Mutational analysis of a minibinder against a bacterial NUDIX family protein

The target was a bacterial protein of the NUDIX family, or one domain of it. Its binding site combined strands, helices and loops, and presented aromatic and aliphatic side chains among charged and polar ones.

Target sequence: MRDWFVGGAVIQAGSLAANNSAGSNPASLQDAGQAGDAAQAPSGLLLVENLRQNGKSDWTTPGGVIDPGETLLSGLTREVREETGLDVLRWSGLLYEILVEAPGLNWRLRVEVHLALEVHGEVTLGHDPDGIVISSDWVSPQVCAERLRHAQPWVREPLMEWMTERFESPREFVYELHGDAPHDVSVTRK

Starting minibinder, 65 residues: MESFKTIAREILVLLYLLSWKEILAILRRDPSFREIYEEAVKEKGGEPDEDEFERFAEEYIRRHR

Structure prediction before any mutation:
């Protein structure tokens, strides 16, 4: 049995305490406006676009596989910094877990998704080791649903349920993958 | 020890299910998956993209039937 452990980060624009977005100061926003692209403070939730193949959009929350010897939160903090340039200073807690079981392949994917509470910096791309993260966007729930419309159910469904319901206790989402060949797999939610 | 054909087949299913980001991380951590990934790097003379690696895995299975 192979077990893969992944962390995901929910980062909301309201959690930014960075030099430019931490200020309720109108002068800071006015100065940022001189760059032409920073007209307003961001709103919504941060998604990243992974380098895609096959013509499909591949948007996810920031995150990645947790290295051996890392705690989940230390690994997730590292992944967020590498992918987005943001420093997560405080995590609020677990929002939900995802378990994907693939008994026909003898592996299991476990994902913990955590809420960032205090975040510093501005999004800057190009620091991830493999150059996989190619863009980012702060999205509304409506835009999030559109960006994730072709994502796997275990990527889309838990995030959208949390955005809609804002459940207060951690929720577990369990999926089973059936089949053992590339074009002959299916996924069911349990 | 798993056969190389079995591992390549697992890789192809993973390529269907996961993003390239997760795939690269898995390829580097599992000794058997890493062995196949390193063969792809050697054959290309550099790091393959997702499409190149998928084609490599498909040919790997065909070559070792």
């Amino acid at each position: 049995m192979r077990d893969w452990f992944v962390g995901g980060a929910v980062i909301q624009a309201g959690s930014l305490a960075a030099n430019n977005s931490a200020g309720s100061n109108p002068a800071s926003l006015q100065d940022a406006g001189q760059a032409g692209d920073a007209a307003q403070a961001p709103s919504g939730l941060l998604l990243v676009e992974n380098l895609r193949q096959n013509g499909k959009s591949d948007w996810t929350t920031p995150g990645g596989v947790i290295d051996p010897g890392e705690t989940l939160l230390s690994g997730l903090t590292r992944e967020v910094r590498e992918e987005t340039g943001l420093d997560v200073l405080r995590w609020s807690g677990l929002l939900y877990e995802i378990l994907v079981e693939a008994p026909g392949l003898n592996w299991r994917l476990r994902v913990e998704v955590h809420l960032a509470l205090e975040v510093h910096g501005e999004v800057t791309l190009g620091h991830d080791p493999d150059g996989i993260v190619i863009s980012s966007d702060w999205v509304s729930p409506q835009v999030c649903a559109e960006r994730l419309r072709h994502a796997q159910p275990w990527v889309r469904e838990p995030l959208m349920e949390w955005m809609t319901e804002r459940f207060e206790s951690p929720r577990e989402f369990v999926y089973e993958l059936h089949g053992d060949a590339p074009h002959d797999v299916s996924v069911t939610r349990k | 020890m798993e056969s190389f054909k079995t591992i390549a087949r697992e890789i192809l299913v993973l390529l269907y299910l996961l993003s390239w980001k997760e795939i690269l991380a898995i390829l580097r951590r599992d000794p058997s998956f890493r062995e196949i990934y390193e063969e792809a790097v050697k054959e290309k003379g550099g790091e393959p993209d997702e499409d190149e690696f998928e084609r490599f895995a498909e040919e790997y299975i065909r070559r070792h039937r």

In the starting model, binder helix 1 lay against target Leu105, Trp107, Trp154 and Pro182. Helix 2 met target Trp4, Val65, Glu83, Asp130 and Ile132, helix 3 touched target Arg2, and helix 4 reached target Gln53. All structures and binding outcomes described here were computed, and none was measured. Each step introduced mutations into the parent, the best binder design up to that point.

Step 1. R28Y was predicted to be strongly deleterious, and the parent was retained. Binder Arg28, in helix 2, had formed a salt bridge with target Asp130, which a neutral tyrosine cannot supply. Loss of that pair was a plausible cause, but the variant could not be placed reliably on the target, so its contacts were unknown.

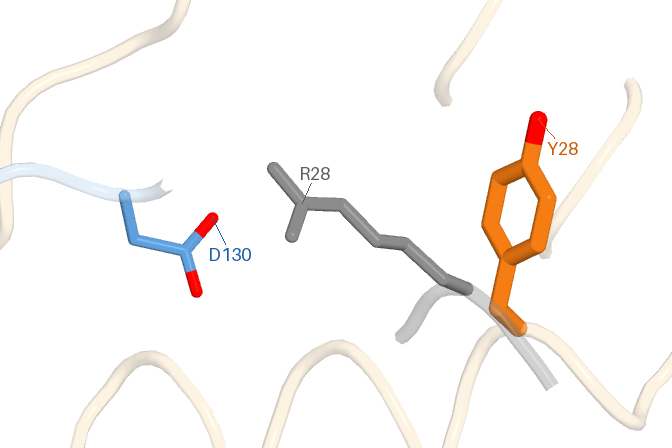
R28Y beside target Asp130, with the old side chain in gray, the new one in orange and the target residue in blue. The close-ups each come from a single predicted structure, whose polar contacts are dashed; the text goes by what most predictions agree on, which may be fewer bonds.

Step 2. A25G+D51E was expected to enhance affinity and became the parent. In helix 2, binder Ala25 had packed against target Val65, which glycine only grazed. In helix 4, binder Asp51 had rested on target Gln53, whereas glutamate brushed Gln53 and Asn54. New contacts arose elsewhere: binder Leu14 met target Trp4, binder Lys21 packed against target Asn50, and binder Leu18 made a backbone hydrogen bond to target Arg52. The binder may have settled differently, although neither mutation could be credited alone.

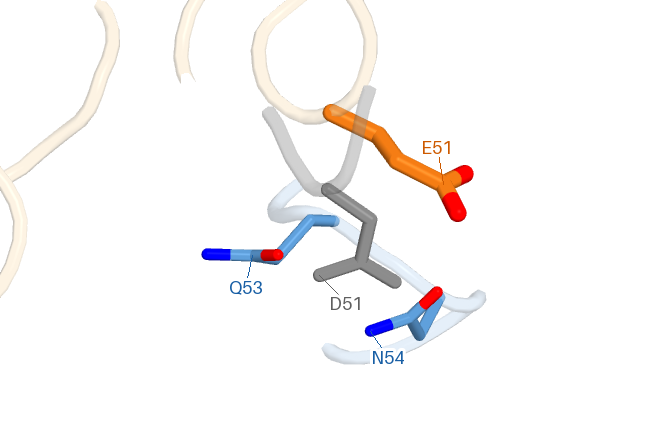
D51E with target Gln53 and Asn54.

Step 3. E10L gave a predicted gain and was carried forward. This helix 1 position exchanged a salt bridge with target Arg2 for packing against target Leu105, suggesting that a nonpolar side chain suited it better. Binder Leu18 also acquired contacts with target Trp4 and Trp107, while binder Leu17 lost those with target Trp107 and Leu177.

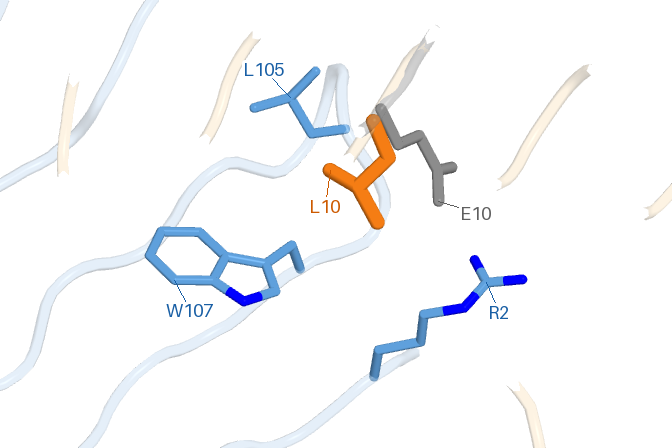
E10L with target Arg2, Leu105 and Trp107.

Step 4. E22S+E50K was computed to be highly unfavorable and was discarded. Binder Glu22, in helix 2, had contacted target Val6, but the shorter serine only skimmed target Val65. Binder Glu50, in helix 4, had made a salt bridge with target Arg52 and a hydrogen bond to the backbone of target Gln53; lysine kept only the packing against Gln53. Reversing the charge near an arginine probably contributed, but the two effects were not separated.

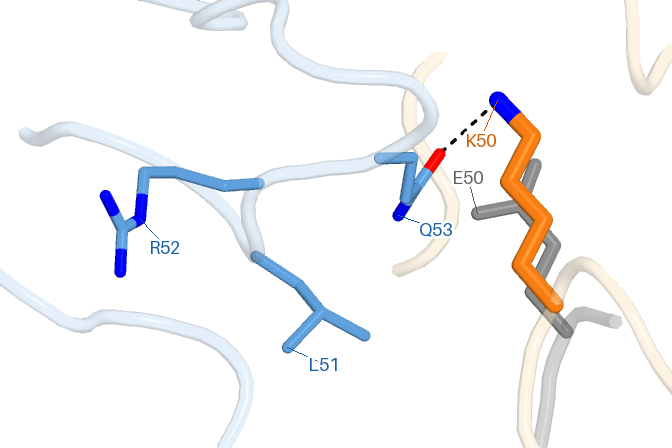
E50K with target Leu51, Arg52 and Gln53.

Step 5. L10W+F33S produced a large predicted loss and was not kept. Binder Trp10 still met target Leu105 and also touched target Arg2. In helix 3, binder Phe33 had lain against target Arg2 and Trp4, whereas serine made no stable contact. Binder Leu14 and Leu18 also left target Trp4. Either the added bulk or the missing ring could have disturbed this hydrophobic cluster.

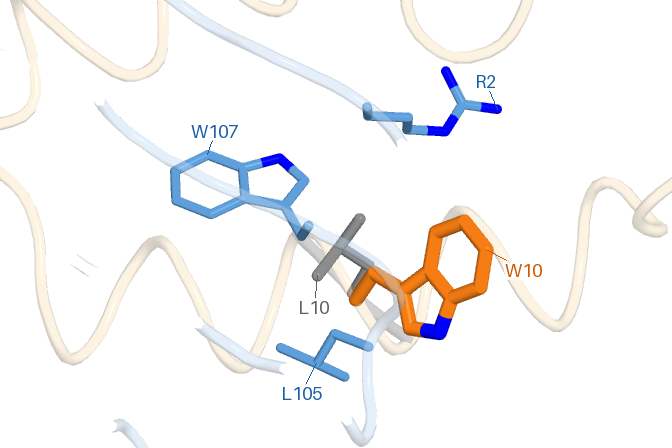
L10W with target Arg2, Leu105 and Trp107.

Step 6. E22P was expected to reduce affinity, so the parent stood. Proline gave up the contact with target Val6 and scarcely reached target Trp4 and Val65, while binder Lys21 stopped packing against target Asn50. Lacking a backbone amide hydrogen, proline may also have perturbed helix 2.

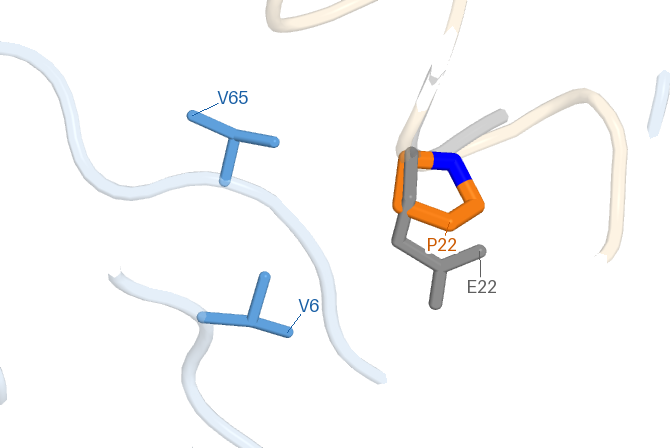
E22P with target Val6 and Val65.

Step 7. L15N was predicted to be markedly deleterious and was rejected. Binder Asn15, in helix 1, retained the backbone hydrogen bond to target Arg52 and added further hydrogen bonding to it, so the local contacts did not explain the result. The cost may have been indirect, since binder Leu18 lost target Trp4 and Trp107, and binder Ile26 lost target Val65.

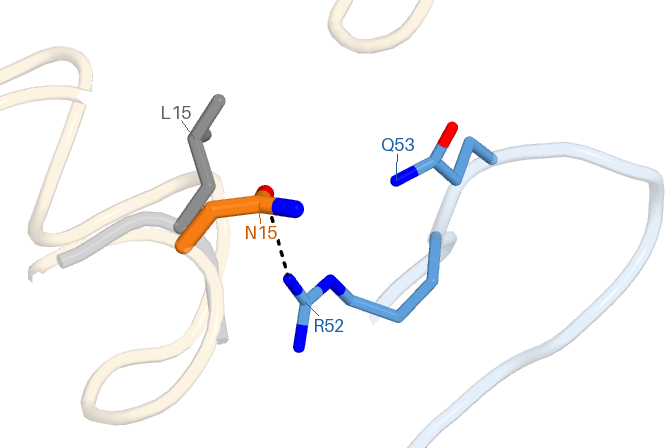
L15N with target Arg52 and Gln53.

Step 8. L18M+W20S was expected to reduce affinity greatly and was dropped. From the loop after helix 1, binder Leu18 had contacted target Trp4 and Trp107 and made a backbone hydrogen bond to target Arg52; methionine preserved only the Trp107 contact. Binder Trp20, in helix 2, had covered target Ile132, whereas serine merely brushed target Leu51 and Arg52. Both positions lost nonpolar packing, and either might have been responsible.

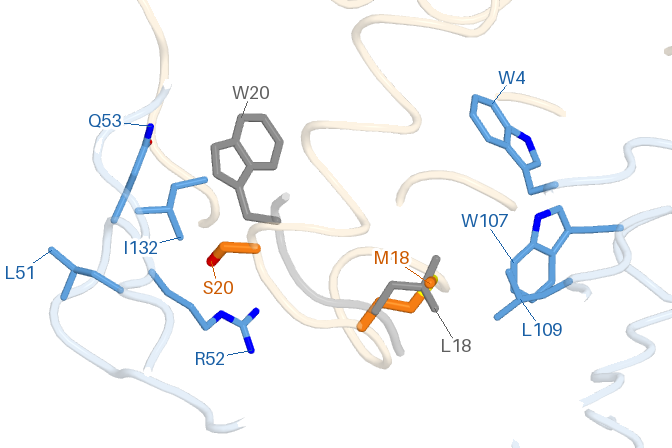
L18M+W20S with target residues including Trp4, Arg52, Trp107 and Ile132.

Step 9. E22Y+D30Q was computed to be strongly unfavorable and was not adopted. In the parent, binder Glu22 contacted target Val6, and binder Asp30, in a loop, lightly touched target Trp4. No dependable binding pose emerged for the variant. Crowding by the tyrosine ring was conceivable, but the cause remained unresolved.

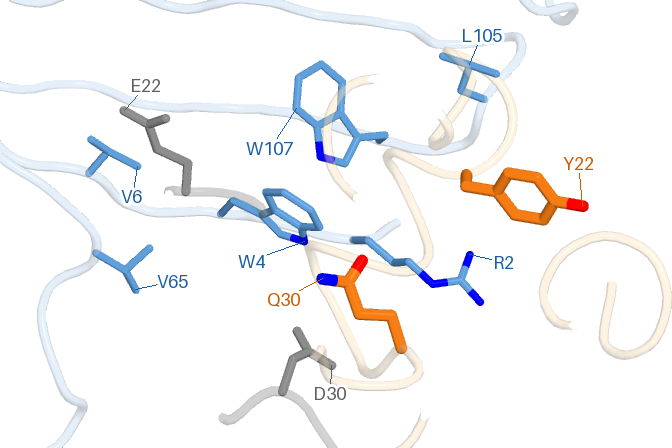
E22Y+D30Q overlaid on the parent's pose, with target residues including Arg2, Trp4, Val6 and Val65.

Step 10. R29M led to a predicted loss, leaving the parent unchanged. Binder Arg29, in helix 2, had formed a salt bridge with target Asp67 despite lying near the like-charged target Arg78. Methionine instead packed against target Trp4, Val65 and Pro68, while binder Leu18 lost its contacts with target Trp4, Arg52 and Trp107. The new packing and relief of repulsion apparently did not offset these losses.

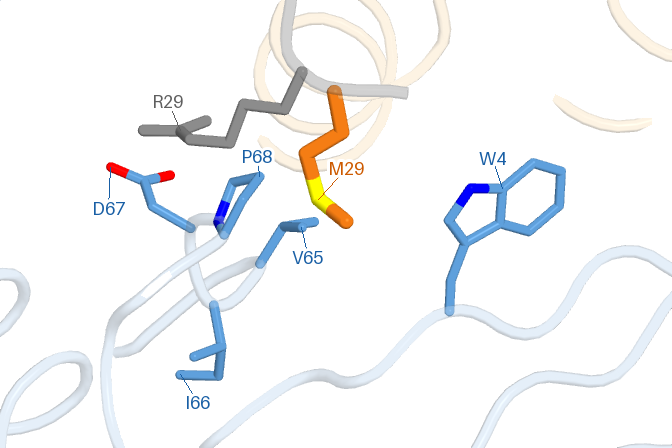
R29M with target Trp4, Val65, Ile66, Asp67 and Pro68.

Step 11. G25A+S32E was predicted to be deleterious and was set aside. Binder Ala25 restored packing against target Val65, and binder Glu32, in the loop after helix 2, turned a marginal contact with target Arg2 into a salt bridge. These local gains did not account for the outcome. Binder Glu22 shifted from target Val6 to Val65, hinting that helix 2 sat differently.

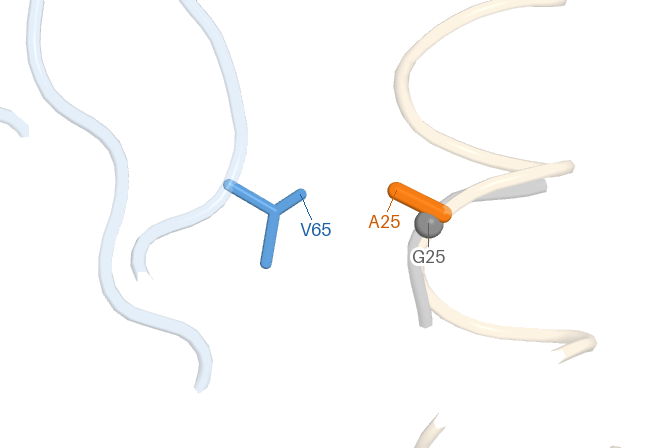
G25A with target Val65.

Step 12. Y16F+K21M carried a large predicted loss and was discarded. In helix 1, binder Phe16 kept a backbone hydrogen bond to target Gln152 but lacked the tyrosine's packing against target Pro182 and His183. Binder Lys21, in helix 2, had formed a salt bridge with target Glu83 and hydrogen bonds to target Asn50 and the Gly63 backbone. Methionine lay against target Glu83, Ile132 and Val133 without those bonds. This polar pocket probably favored an ammonium group, although K21M was not tested alone.

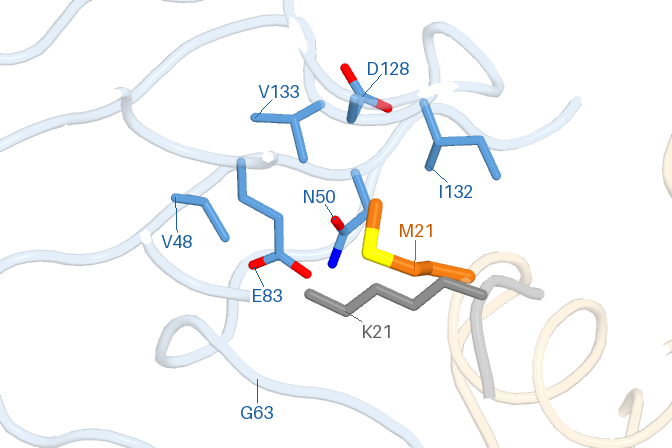
K21M with target residues including Asn50, Gly63, Glu83, Ile132 and Val133.

Step 13. E50L was computed to be unfavorable and was not retained. Leucine made no steady contact, forfeiting the salt bridge with target Arg52 and the interactions with target Gln53. Binder Leu15 and Leu18 also lost their backbone hydrogen bonds to Arg52. The glutamate may therefore have held this arginine in position, consistent with the loss of the same bonds in step 4.

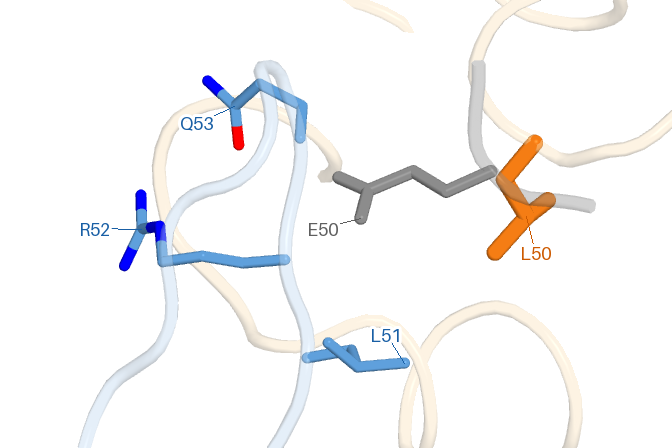
E50L with target Leu51, Arg52 and Gln53.

Step 14. E22I+S32E was predicted to be beneficial and became the parent. Binder Ile22 kept the contact with target Val6 and added target Gly64, while binder Glu32 packed against target Arg2 and formed a salt bridge with it. Binder Ser19 gained a hydrogen bond to target Asp58. Because S32E had also featured in the predicted loss at step 11, isoleucine on a nonpolar patch was an attractive explanation, but neither mutation was isolated.

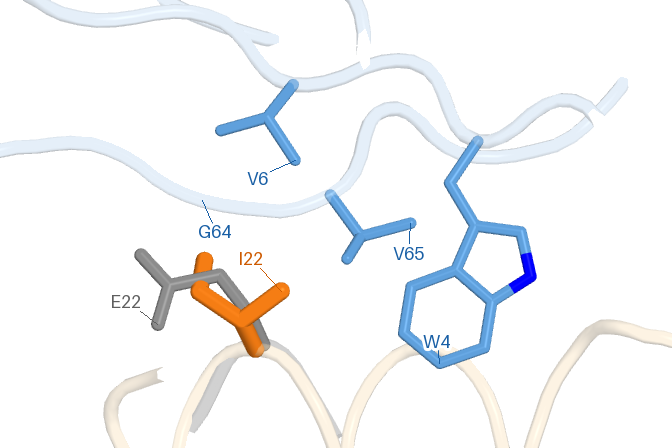
E22I with target Trp4, Val6, Gly64 and Val65.

Step 15. D49N+E54M was expected to reduce affinity and was rejected. Binder position 49, in a loop, had no stable target contact before or after. In helix 4, binder Met54 replaced a hydrogen bond to target Gln53 with simple packing, and binder Glu2 lost its salt bridge with target Arg2. Loss of these polar interactions may have contributed, though an indirect effect of D49N could not be excluded.

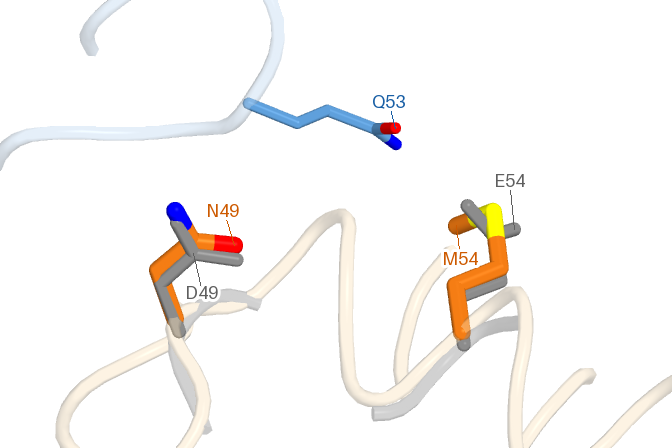
D49N+E54M with target Gln53.

Step 16. F33L was computed to be highly unfavorable, and the parent was kept. Leucine still touched target Trp4 but no longer reached target Arg2. Binder Leu18 lost target Trp4 and Trp107, and a new salt bridge from binder Asp30 to target Arg2 evidently did not compensate. An aromatic face can stack against a guanidinium group, which may explain the preference for phenylalanine and would also fit step 5.

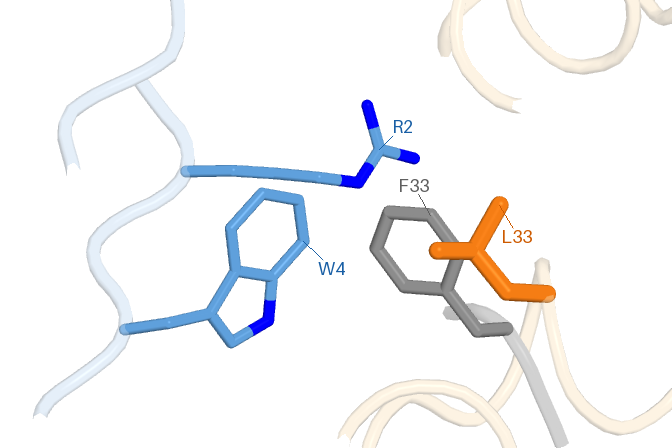
F33L with target Arg2 and Trp4.

The best design overall came from step 14 and carried E10L+E22I+A25G+S32E+D51E. It represented a large predicted gain over the start, and its interface was modelled with confidence.

Final sequence: MESFKTIARLILVLLYLLSWKIILGILRRDPEFREIYEEAVKEKGGEPDEEEFERFAEEYIRRHR

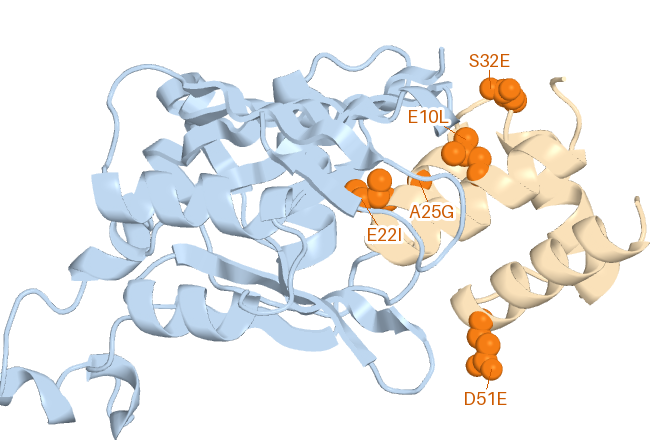
The final complex, with the target in pale blue, the binder in pale orange and side chains that differ from the start as orange spheres.

Taken together, the predictions favored a hydrophobic center bordered by complementary charges. Binder Leu10, Leu14 and Leu18 covered the patch formed by target Trp4, Leu105 and Trp107, and aromatic binder Phe33 spanned target Arg2 and Trp4. Single mutations supported binder Arg28 and Arg29 opposite target Asp130 and Asp67, and binder Glu50 opposite target Arg52. Paired mutations gave less direct support for binder Lys21 in the target Glu83 pocket, bulky Trp20 on target Ile132, aliphatic Ile22 on target Val6, small Gly25 beside target Val65, and a hydrogen bond from binder Glu54 to target Gln53.

The predictions disfavored removing those charged partners, replacing the ring at binder position 33, and placing proline at position 22 or asparagine at position 15. Added local contacts did not ensure a predicted gain, and every variant that pulled binder Leu18 away from target Trp4 or Trp107 was computed to be unfavorable.